Designing a minibinder for the MOSC domain of molybdenum cofactor sulfurase 2

Our target is the MOSC domain of molybdenum cofactor sulfurase 2 from Culex quinquefasciatus, with this sequence: QSDDEARTLRKSTTEIALSNQAQFLLINQASVRWLADLVPDWDDLSQEPTLESLVDRFRGNLIIDSVKPLEESSWTQLRIGPLEFSVDGPCSRCQMICIDQSSGTRTAEPLRTIAREFKGKMRFGIYLSHVKSLEGSDEKLLHCGSPLQVV

Our starting design is a minibinder of 93 residues: MTLLMRLPGLRPGDPSAEQVAIRIRDDDDPDYLTLTLIFGVDPAARERARAALADEARAQNALGDSVRYPDDEDDIDDDGLAVFRLERRVRRR

In silico complex, binder last:
């Protein structure tokens, strides 16, 4: 049935933000900080979002903080702790990231700034899939603080 | 490089969000794997954390992911934290 197929398969990299059927969504805190610094005006809010609350809007389940912003846009393969991942592609974003999670107020940011900085492409964050190791156990655990290596 | 992992649906900096881990296991179906998000929260914040995790699980189910609700059977880990689990089946690449 087409609804079930859509739920288990991605139809497009541009369609799914929070309910993505990909295994992981990686958000780089350095990139969020860079983006926040470029937003000219959060006028519709009583105060600017904190970095932590802005990161939360992107709904990543793997959050990193690299030295240089946007490094993740060029990555194709990573190792995090004992686990290896391949990059499936960028995450398409929609106005859901523009909703203040505490008040429910919708604004134009940060989506408008993303569109401006990426030539109209509303993409932020990268999808990852686990690559089954040829070594070791078929069960592996990844903890907060695990090291990340770009392969 | 530093890995920071936060619980879906919980606010950053909330004292109740003490630990996050992710467990990956093979699924019985070789085209899938089982992904478990594991949370350790202060027992005093247990009911708030349970509500937030239930909201997140419901949102993911409404959008088609195979998410198991955390059952009522919380564990207390060696550090005295309540342990919650959200389990998904995800397609292997």
């Amino acid at each position: 049935q087409s609804d079930d197929e859509a739920r288990t398969l991605r139809k497009s990299t541009t369609e799914i933000a929070l309910s993505n059927q990909a295994q992981f969504l990686l958000i780089n805190q350095a990139s969020v900080r860079w983006l926040a610094d470029l937003v000219p005006d959060w006028d519709d809010l009583s105060q600017e979002p904190t970095l932590e609350s802005l990161v939360d809007r992107f709904r990543g389940n793997l959050i990193i903080d690299s030295v240089k912003p946007l490094e993740e846009s060029s990555w194709t393969q990573l190792r995090i702790g004992p686990l290896e991942f391949s990059v499936d592609g960028p995450c398409s974003r929609c106005q859901m990231i523009c909703i203040d999670q505490s008040s429910g107020t919708r604004t134009a940011e940060p989506l408008r700034t993303i569109a401006r900085e990426f030539k109209g492409k509303m993409r932020f964050g990268i999808y990852l899939s686990h690559v089954k190791s040829l070594e070791g156990s078929d069960e592996k655990l990844l903890h907060c603080g695990s090291p990340l290596q770009v392969v | 490089m530093t890995l920071l992992m936060r619980l879906p649906g919980l606010r950053p900096g909330d004292p109740s969000a003490e630990q996050v881990a992710i467990r990956i296991r093979d699924d019985d179906d070789p085209d899938y794997l089982t992904l478990t998000l594991i949370f350790g929260v202060d027992p005093a914040a247990r009911e708030r954390a349970r509500a937030a995790l239930a909201d997140e699980a419901r949102a993911q189910n409404a959008l088609g992911d195979s998410v198991r609700y955390p059952d009522d059977e919380d564990d207390i880990d060696d550090d005295g934290l309540a342990v919650f689990r959200l389990e998904r089946r995800v397609r292997r690449r």

At the site, the two proteins meet backbone to backbone. The binder's first strand hydrogen-bonds to the target's Ile63 and Gly145, and its second strand to the target's Asp138, Lys140 and Leu142. Along these strands, the binder's Met1, Leu3, Met5, Ile22 and Ile24 cover a largely hydrophobic surface that includes the target's Phe24, Leu62, Trp75 and Leu142. Salt bridges lie around it, such as the one from binder Arg6 to target Asp56.

All the structures and binding effects we discuss are predicted by a model, and none is an experimental observation. Each mutant is made from the best binder so far, the incumbent, and compared with it.

We begin with p.Arg11Ala and p.Asp65Leu, which together come out about level with the starting design in the prediction. Both replace charged loop residues at the fringe of the interface with nonpolar ones. Binder Arg11 grazes the target's Asp56 and Ser102, and binder Asp65 grazes the target's Ser19, Asn20 and Gln21, a polar patch with little to offer a leucine. The mutant cannot be placed reliably on the target, so its contacts are unknown. We keep the starting design.

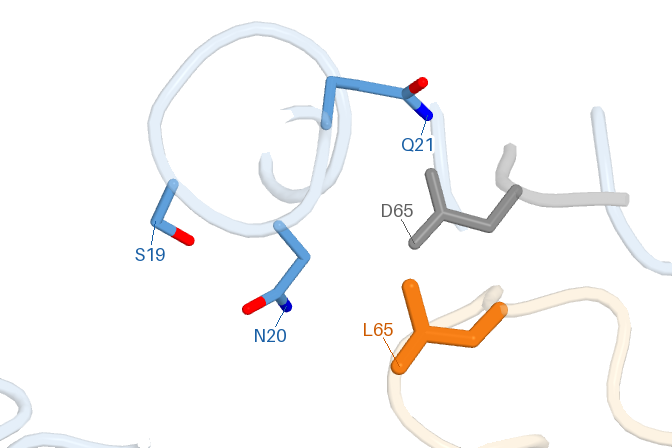
The binder's p.Asp65Leu substitution, with the old side chain in gray, the new one in orange, and target Ser19, Asn20 and Gln21 in blue. Each close-up shows one of several predicted models, with close polar atoms joined by dashes; the text goes by what most predictions agree on, which may be fewer bonds.

Next come p.Leu3Met and p.Val20Phe, and the prediction is roughly a tie. In the first strand, binder Leu3 nestles among the target's Leu62, Ile80, Leu142 and Ser146, while binder Val20, in a loop, makes a backbone hydrogen bond to target Cys144. Methionine stays hydrophobic, and a backbone bond needs no particular side chain, which might explain the tolerance. The mutant's position is too uncertain to check this, and the incumbent stays.

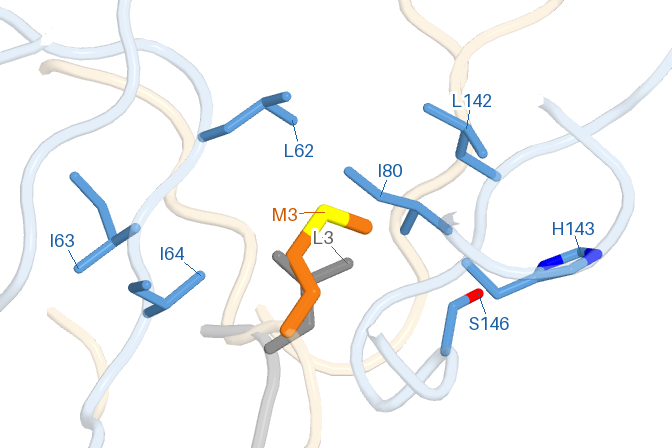
The p.Leu3Met substitution among target residues including Leu62, Ile80, Leu142 and Ser146.

With p.Asp26Glu and p.Arg88Gln, the mutant comes out about even in the prediction. Binder Asp26, in the second strand, bonds through its backbone to target Asp138, bringing like charges close, and glutamate retains that charge. Binder Arg88, in the fifth strand, only brushes the target's Asn20, Ala22 and Gln23, so a neutral glutamine may give up little. We have no dependable picture of the new complex, and neither substitution is kept.

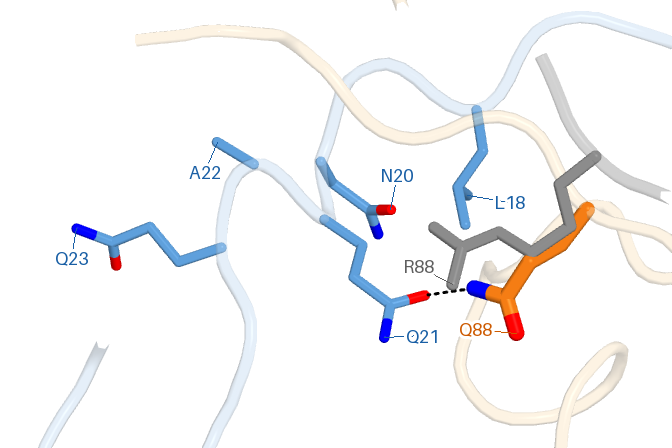
The p.Arg88Gln substitution beside target Leu18, Asn20, Gln21, Ala22 and Gln23.

Now take p.Gln60Leu, p.Asp65Gly and p.Ser66Ala. This mutant comes out ahead in the prediction and becomes the incumbent. Binder positions 60, in the helix, and 66, in the fourth strand, have no lasting contact with the target before or after. Glycine at 65 gives up the aspartate's faint touch on target Ser19, Asn20 and Gln21. Yet the binder resettles: its Met1 reaches target Ile64, its Leu35 meets target Gln23, and its Arg88 hydrogen-bonds to that glutamine's backbone. A more flexible loop may allow this, but we cannot credit any one substitution.

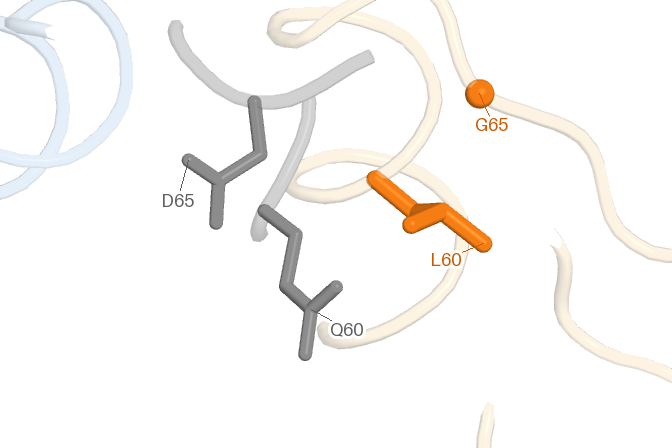
The p.Asp65Gly and p.Gln60Leu substitutions, with the old binder overlaid on the new pose and no target residue near enough to draw.

The pair p.Leu10Ala and p.Glu47Asp comes out behind in the prediction. Both shorten a side chain. In the binder's loop, Leu10 has no regular partner, whereas Ala10 lightly touches target Leu9 and Glu52; helix position 47 stays out of contact. Binder Met5 gains a backbone bond to target Ile63, but the recently acquired contacts of binder Met1 with target Ile64 and binder Arg88 with target Gln23 disappear. Those losses may outweigh the gains, and the pair is dropped.

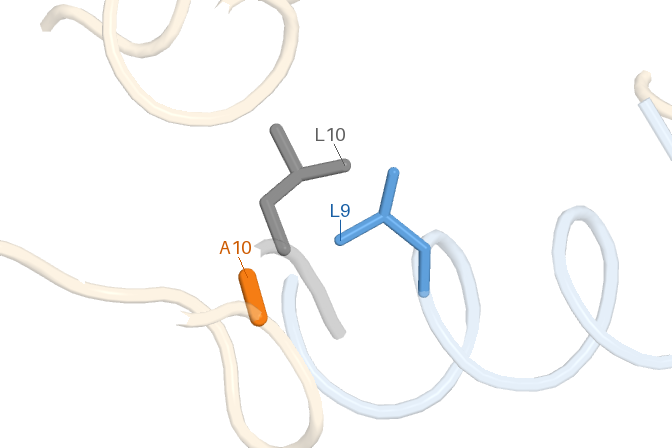
The p.Leu10Ala substitution near target Leu9.

Then we have p.Ala17Ile with p.Arg25Glu. The prediction puts this mutant ahead, and both substitutions carry forward. Binder position 17, in a loop, stays clear of the target with either side chain. In the second strand, binder Arg25 by now only skims target Glu139, and reversing its charge ends that contact. Along the same strand, binder Ala21 comes to rest against target His143, as it does in the starting design. Perhaps the strand sits better, since neither new side chain engages the target itself.

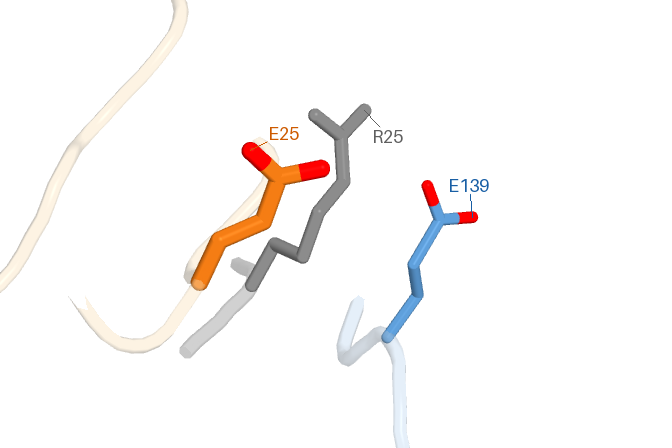
The p.Arg25Glu substitution near target Glu139.

The single substitution p.Glu25Arg comes out far behind in the prediction. The restored arginine lies against target Glu139, and the binder's Arg6 and Arg11 gain salt bridges to target Glu52 and Asp56, respectively. That sounds attractive, but binder Ile24 loses target Phe24, binder Arg23 loses target Leu141, and binder Met1 loses target Ile64. A plausible reading is that the extra charge pairs cannot repay the lost hydrophobic packing. This reversal isolates position 25 and shows that, in this background, glutamate is strongly preferred to arginine. It stays.

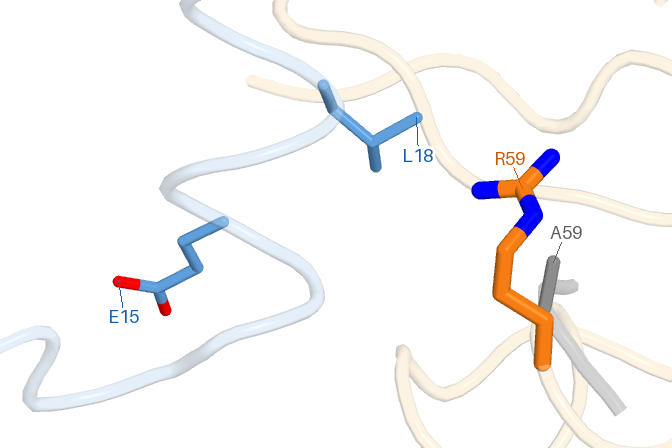
The p.Ala59Arg substitution near target Glu15 and Leu18.

That figure belongs to a mutant tried just before the reversal, on the same incumbent: p.Ser16Pro with p.Ala59Arg, which comes out behind in the prediction and is dropped. Binder loop position 16 stays off the target, though proline restricts its backbone. In the helix, binder Ala59 grazes target Leu18, while the bulkier arginine finds no stable partner. The binder moves, and its Leu4 and Met5 gain target Ile64 and Leu62, but its Val20 loses the backbone bond to target Cys144 and its Ala21 leaves target His143. Loosening that stretch may be the cost.

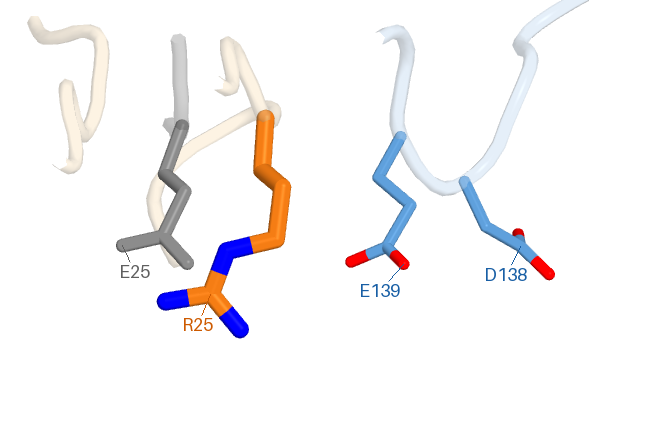
The p.Glu25Arg substitution near target Asp138 and Glu139.

Combining p.Thr2Arg, p.Glu25Asp and p.Val90Ala leaves the mutant far behind in the prediction. In the incumbent, binder Thr2 rests against target Gly145, and binder Val90 against target Gln23. Threonine and valine both suit strands, so replacing them could disturb local shape as well as packing, while aspartate shortens the acid at binder position 25. With no trustworthy placement of the mutant, we cannot apportion the damage. The incumbent stands.

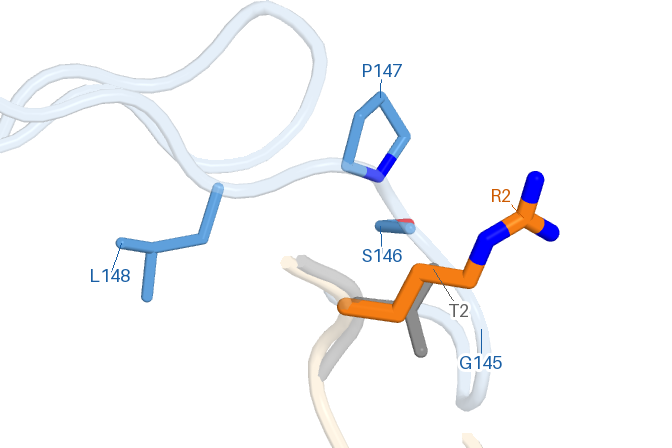
The p.Thr2Arg substitution beside target Gly145, Ser146, Pro147 and Leu148.

Another mutant carries p.Glu25Asp, p.Tyr32Leu and p.Ala59Arg, and it comes out behind in the prediction. Binder strand positions 25 and 32 hold no contact with the target in either form. Binder position 59 trades a light touch on target Leu18 for contact with the target's own Arg59, putting positive charges together. Salt bridges form elsewhere, but the binder's Met5, Val20 and Ala21 lose their respective contacts with target Leu142, the Cys144 backbone and His143. Repulsion and looser strand pairing may both contribute, and nothing is kept.

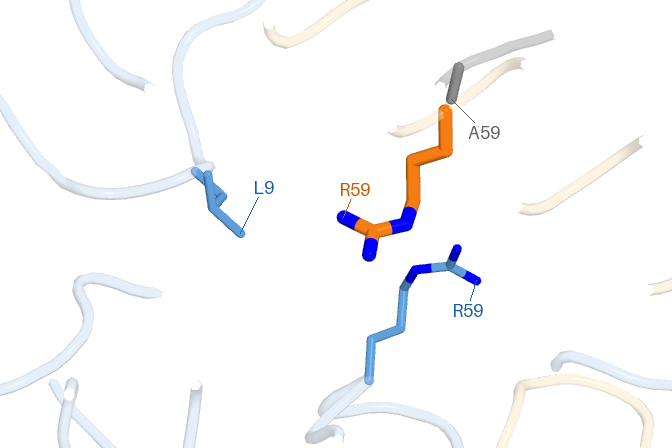
The p.Ala59Arg substitution with target Leu9 and Arg59, the old binder superimposed on the new pose.

Now consider p.Ala54Arg alone. It comes out ahead in the prediction and gives us a new incumbent. Neither alanine nor arginine at this helix position holds on to the target, so the effect appears indirect. The binder repositions, bringing its Leu3 against target Leu142 and its Arg6 against target Asn61, where it adds a backbone hydrogen bond. Binder Leu63 meanwhile leaves target Leu18. A closer fit along the first strand could explain the gain, although the contacts do not tell us how the new arginine produces it.

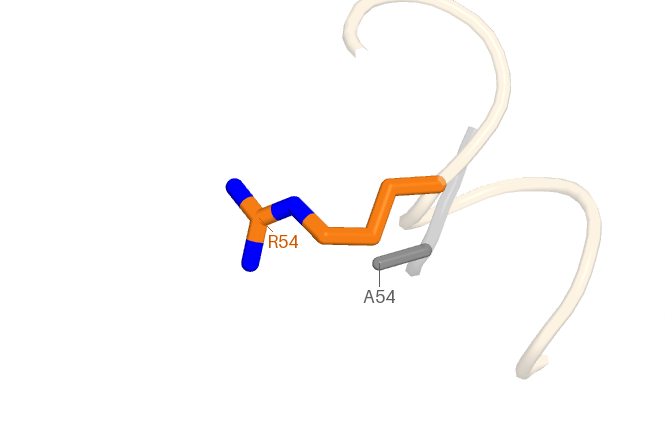
The p.Ala54Arg substitution, with no target residue close enough to show.

With p.Asp42Ala, p.Ala45Asp and p.Pro70Leu, the design falls far behind in the prediction. These move a negative charge from a binder loop into the helix and remove a loop proline, all without direct contact. In the altered pose, binder Leu3 exchanges target Leu142 for Ser146, binder Met5 loses target Cys144, and binder Arg6 loses target Gly60. Changes outside the interface seem to disturb its hydrophobic center, though we cannot say which is responsible. We keep the incumbent.

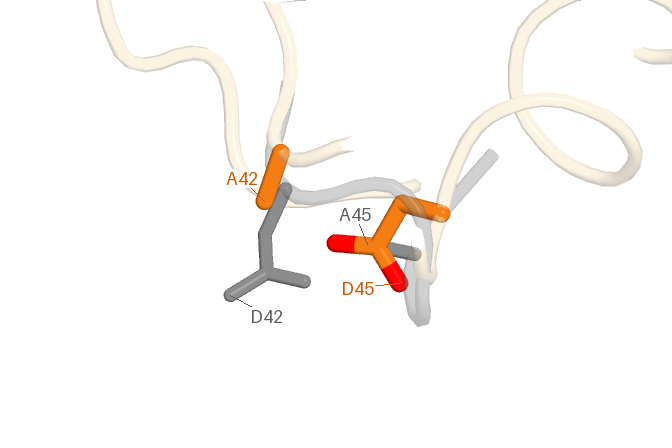
The p.Asp42Ala and p.Ala45Asp substitutions, with no target residue within drawing range.

Next is p.Arg91Pro, which the prediction places behind the incumbent. Binder Arg91, in the fifth strand, brushes target Gln21 and Gln23, and proline sits more firmly against that Gln21. However, proline lacks a backbone amide hydrogen and generally fits strands poorly. Although binder loops pick up contacts, binder Met5 parts from target Cys144 and binder Arg6 no longer lies against target Asn61. The local gain may come at the expense of the wider fit, and arginine stays.

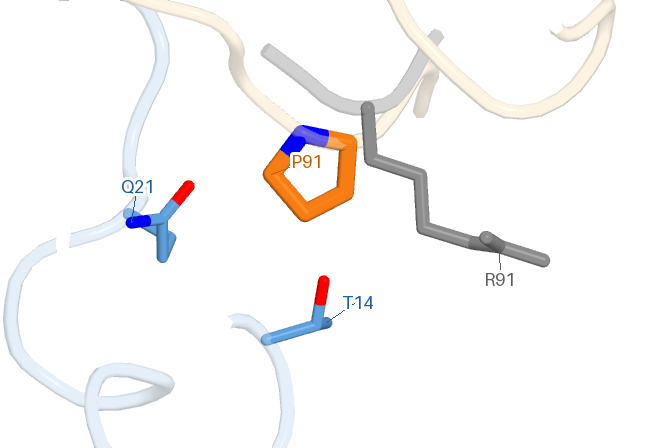
The p.Arg91Pro substitution near target Thr14 and Gln21.

The mutant p.Asp26Tyr comes out behind in the prediction. In the incumbent, binder Asp26 forms a salt bridge with target Lys132. Tyrosine lies against that lysine and target His130, and hydrogen-bonds to the histidine, but it cannot supply the charge. The binder also moves, separating its Leu3 from target Leu142 and its Met5 from target His143 and Cys144. Losing the charge pair and accommodating a large ring probably cost more than the new contacts return, so we retain aspartate.

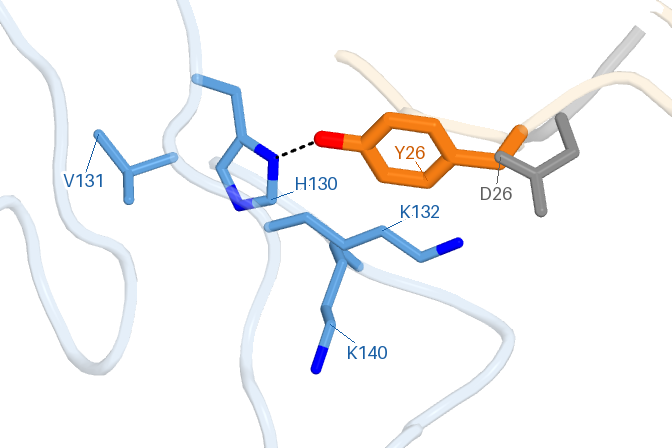
The p.Asp26Tyr substitution with target His130, Val131, Lys132 and Lys140.

For p.Leu37Ser, p.Glu47Asp and p.Pro70Leu together, the prediction is essentially unchanged. They lie in the binder's third strand, helix and a loop, and none engages the target before or after. Loop contacts rearrange: binder Pro8 comes against target Asn61, while binder Arg6 gives up its packing there and at target Gly60. These exchanges may cancel out. The incumbent stays, but we learn that p.Glu47Asp and p.Pro70Leu, both seen in losing mutants, do not always bring a loss.

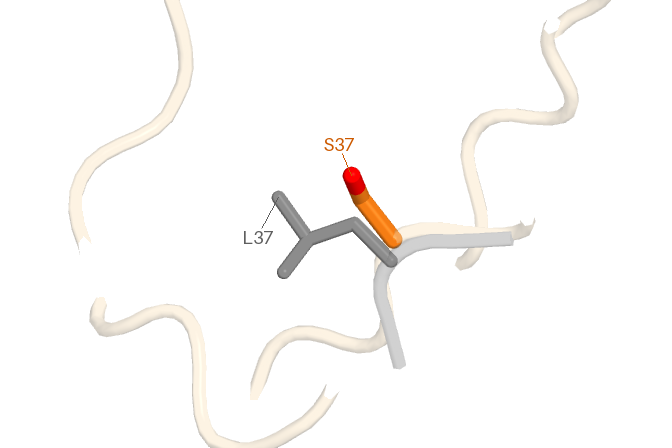
The p.Leu37Ser substitution, with no target residue near enough to appear.

Taken together, p.Leu10Ala, p.Gly40Gln and p.Glu73Asp come out behind in the prediction. Binder position 40 is in the third strand and the others are in loops, all without persistent target contact in either version. As the binder shifts, its Arg6 and Gly13 gain hydrogen bonds to target Gln29 and Glu52, but its Leu3 loses target Leu142 and its Met5 loses target Cys144. Again, peripheral polar contacts seem a poor exchange for central packing.

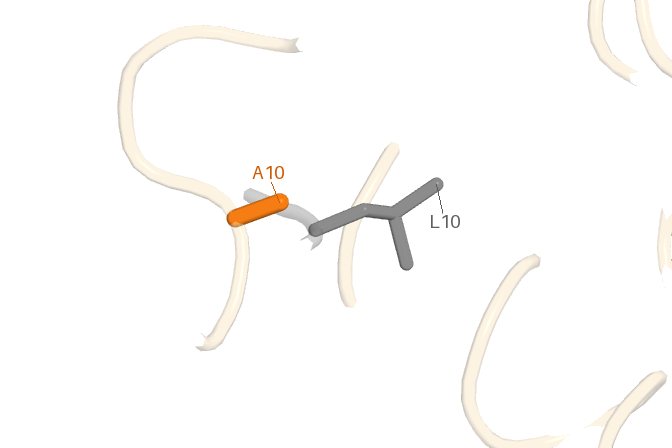
The p.Leu10Ala substitution, with no target residue close enough to include.

The best design is therefore the incumbent carrying p.Ala17Ile, p.Arg25Glu, p.Ala54Arg, p.Gln60Leu, p.Asp65Gly and p.Ser66Ala. It comes out far ahead of the start in the prediction, with moderate confidence in its modelled interface. Its sequence is: MTLLMRLPGLRPGDPSIEQVAIRIEDDDDPDYLTLTLIFGVDPAARERARAALRDEARALNALGGAVRYPDDEDDIDDDGLAVFRLERRVRRR

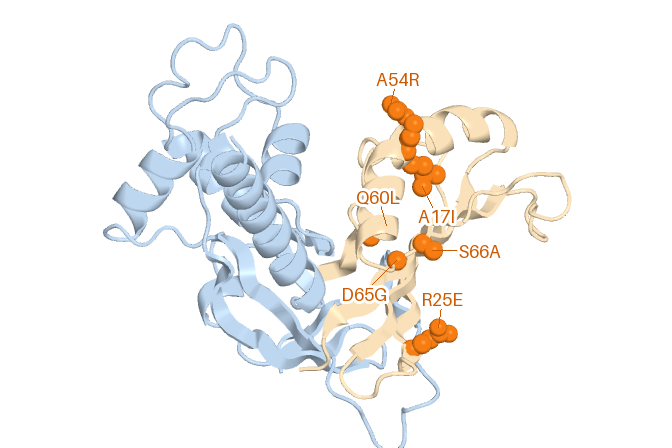
The whole final complex, with the target in pale blue, the binder in pale orange, and side chains that differ from the start as orange spheres.

So what does this target want from a binder? The predictions favor backbone pairing with the target's Asn61 and Ile63 and with its stretch from Lys140 to Leu148, supported by hydrophobic side chains. Binder Met1 covers target Trp75 and Leu148, binder Leu3 and Met5 meet target Leu142, and binder Ile22, Ile24 and Leu35 gather around target Phe24. Binder Val20 and the small Ala21 fit against target Cys144 and His143. At the edges, the favored design pairs a positive residue at binder position 6 with target Asp56, and an acid at binder position 26 with target Lys132.

Outside the contact surface, the predictions favor glutamate over arginine at binder position 25 and arginine over alanine at 54, apparently for how they seat the binder. They disfavor tyrosine at 26 and proline at 91. Arginine at 59 and aspartate at 25 are suspect too, though only tried alongside other substitutions. Above all, the predictions favor preserving the paired strands and their hydrophobic packing over collecting extra contacts around the rim.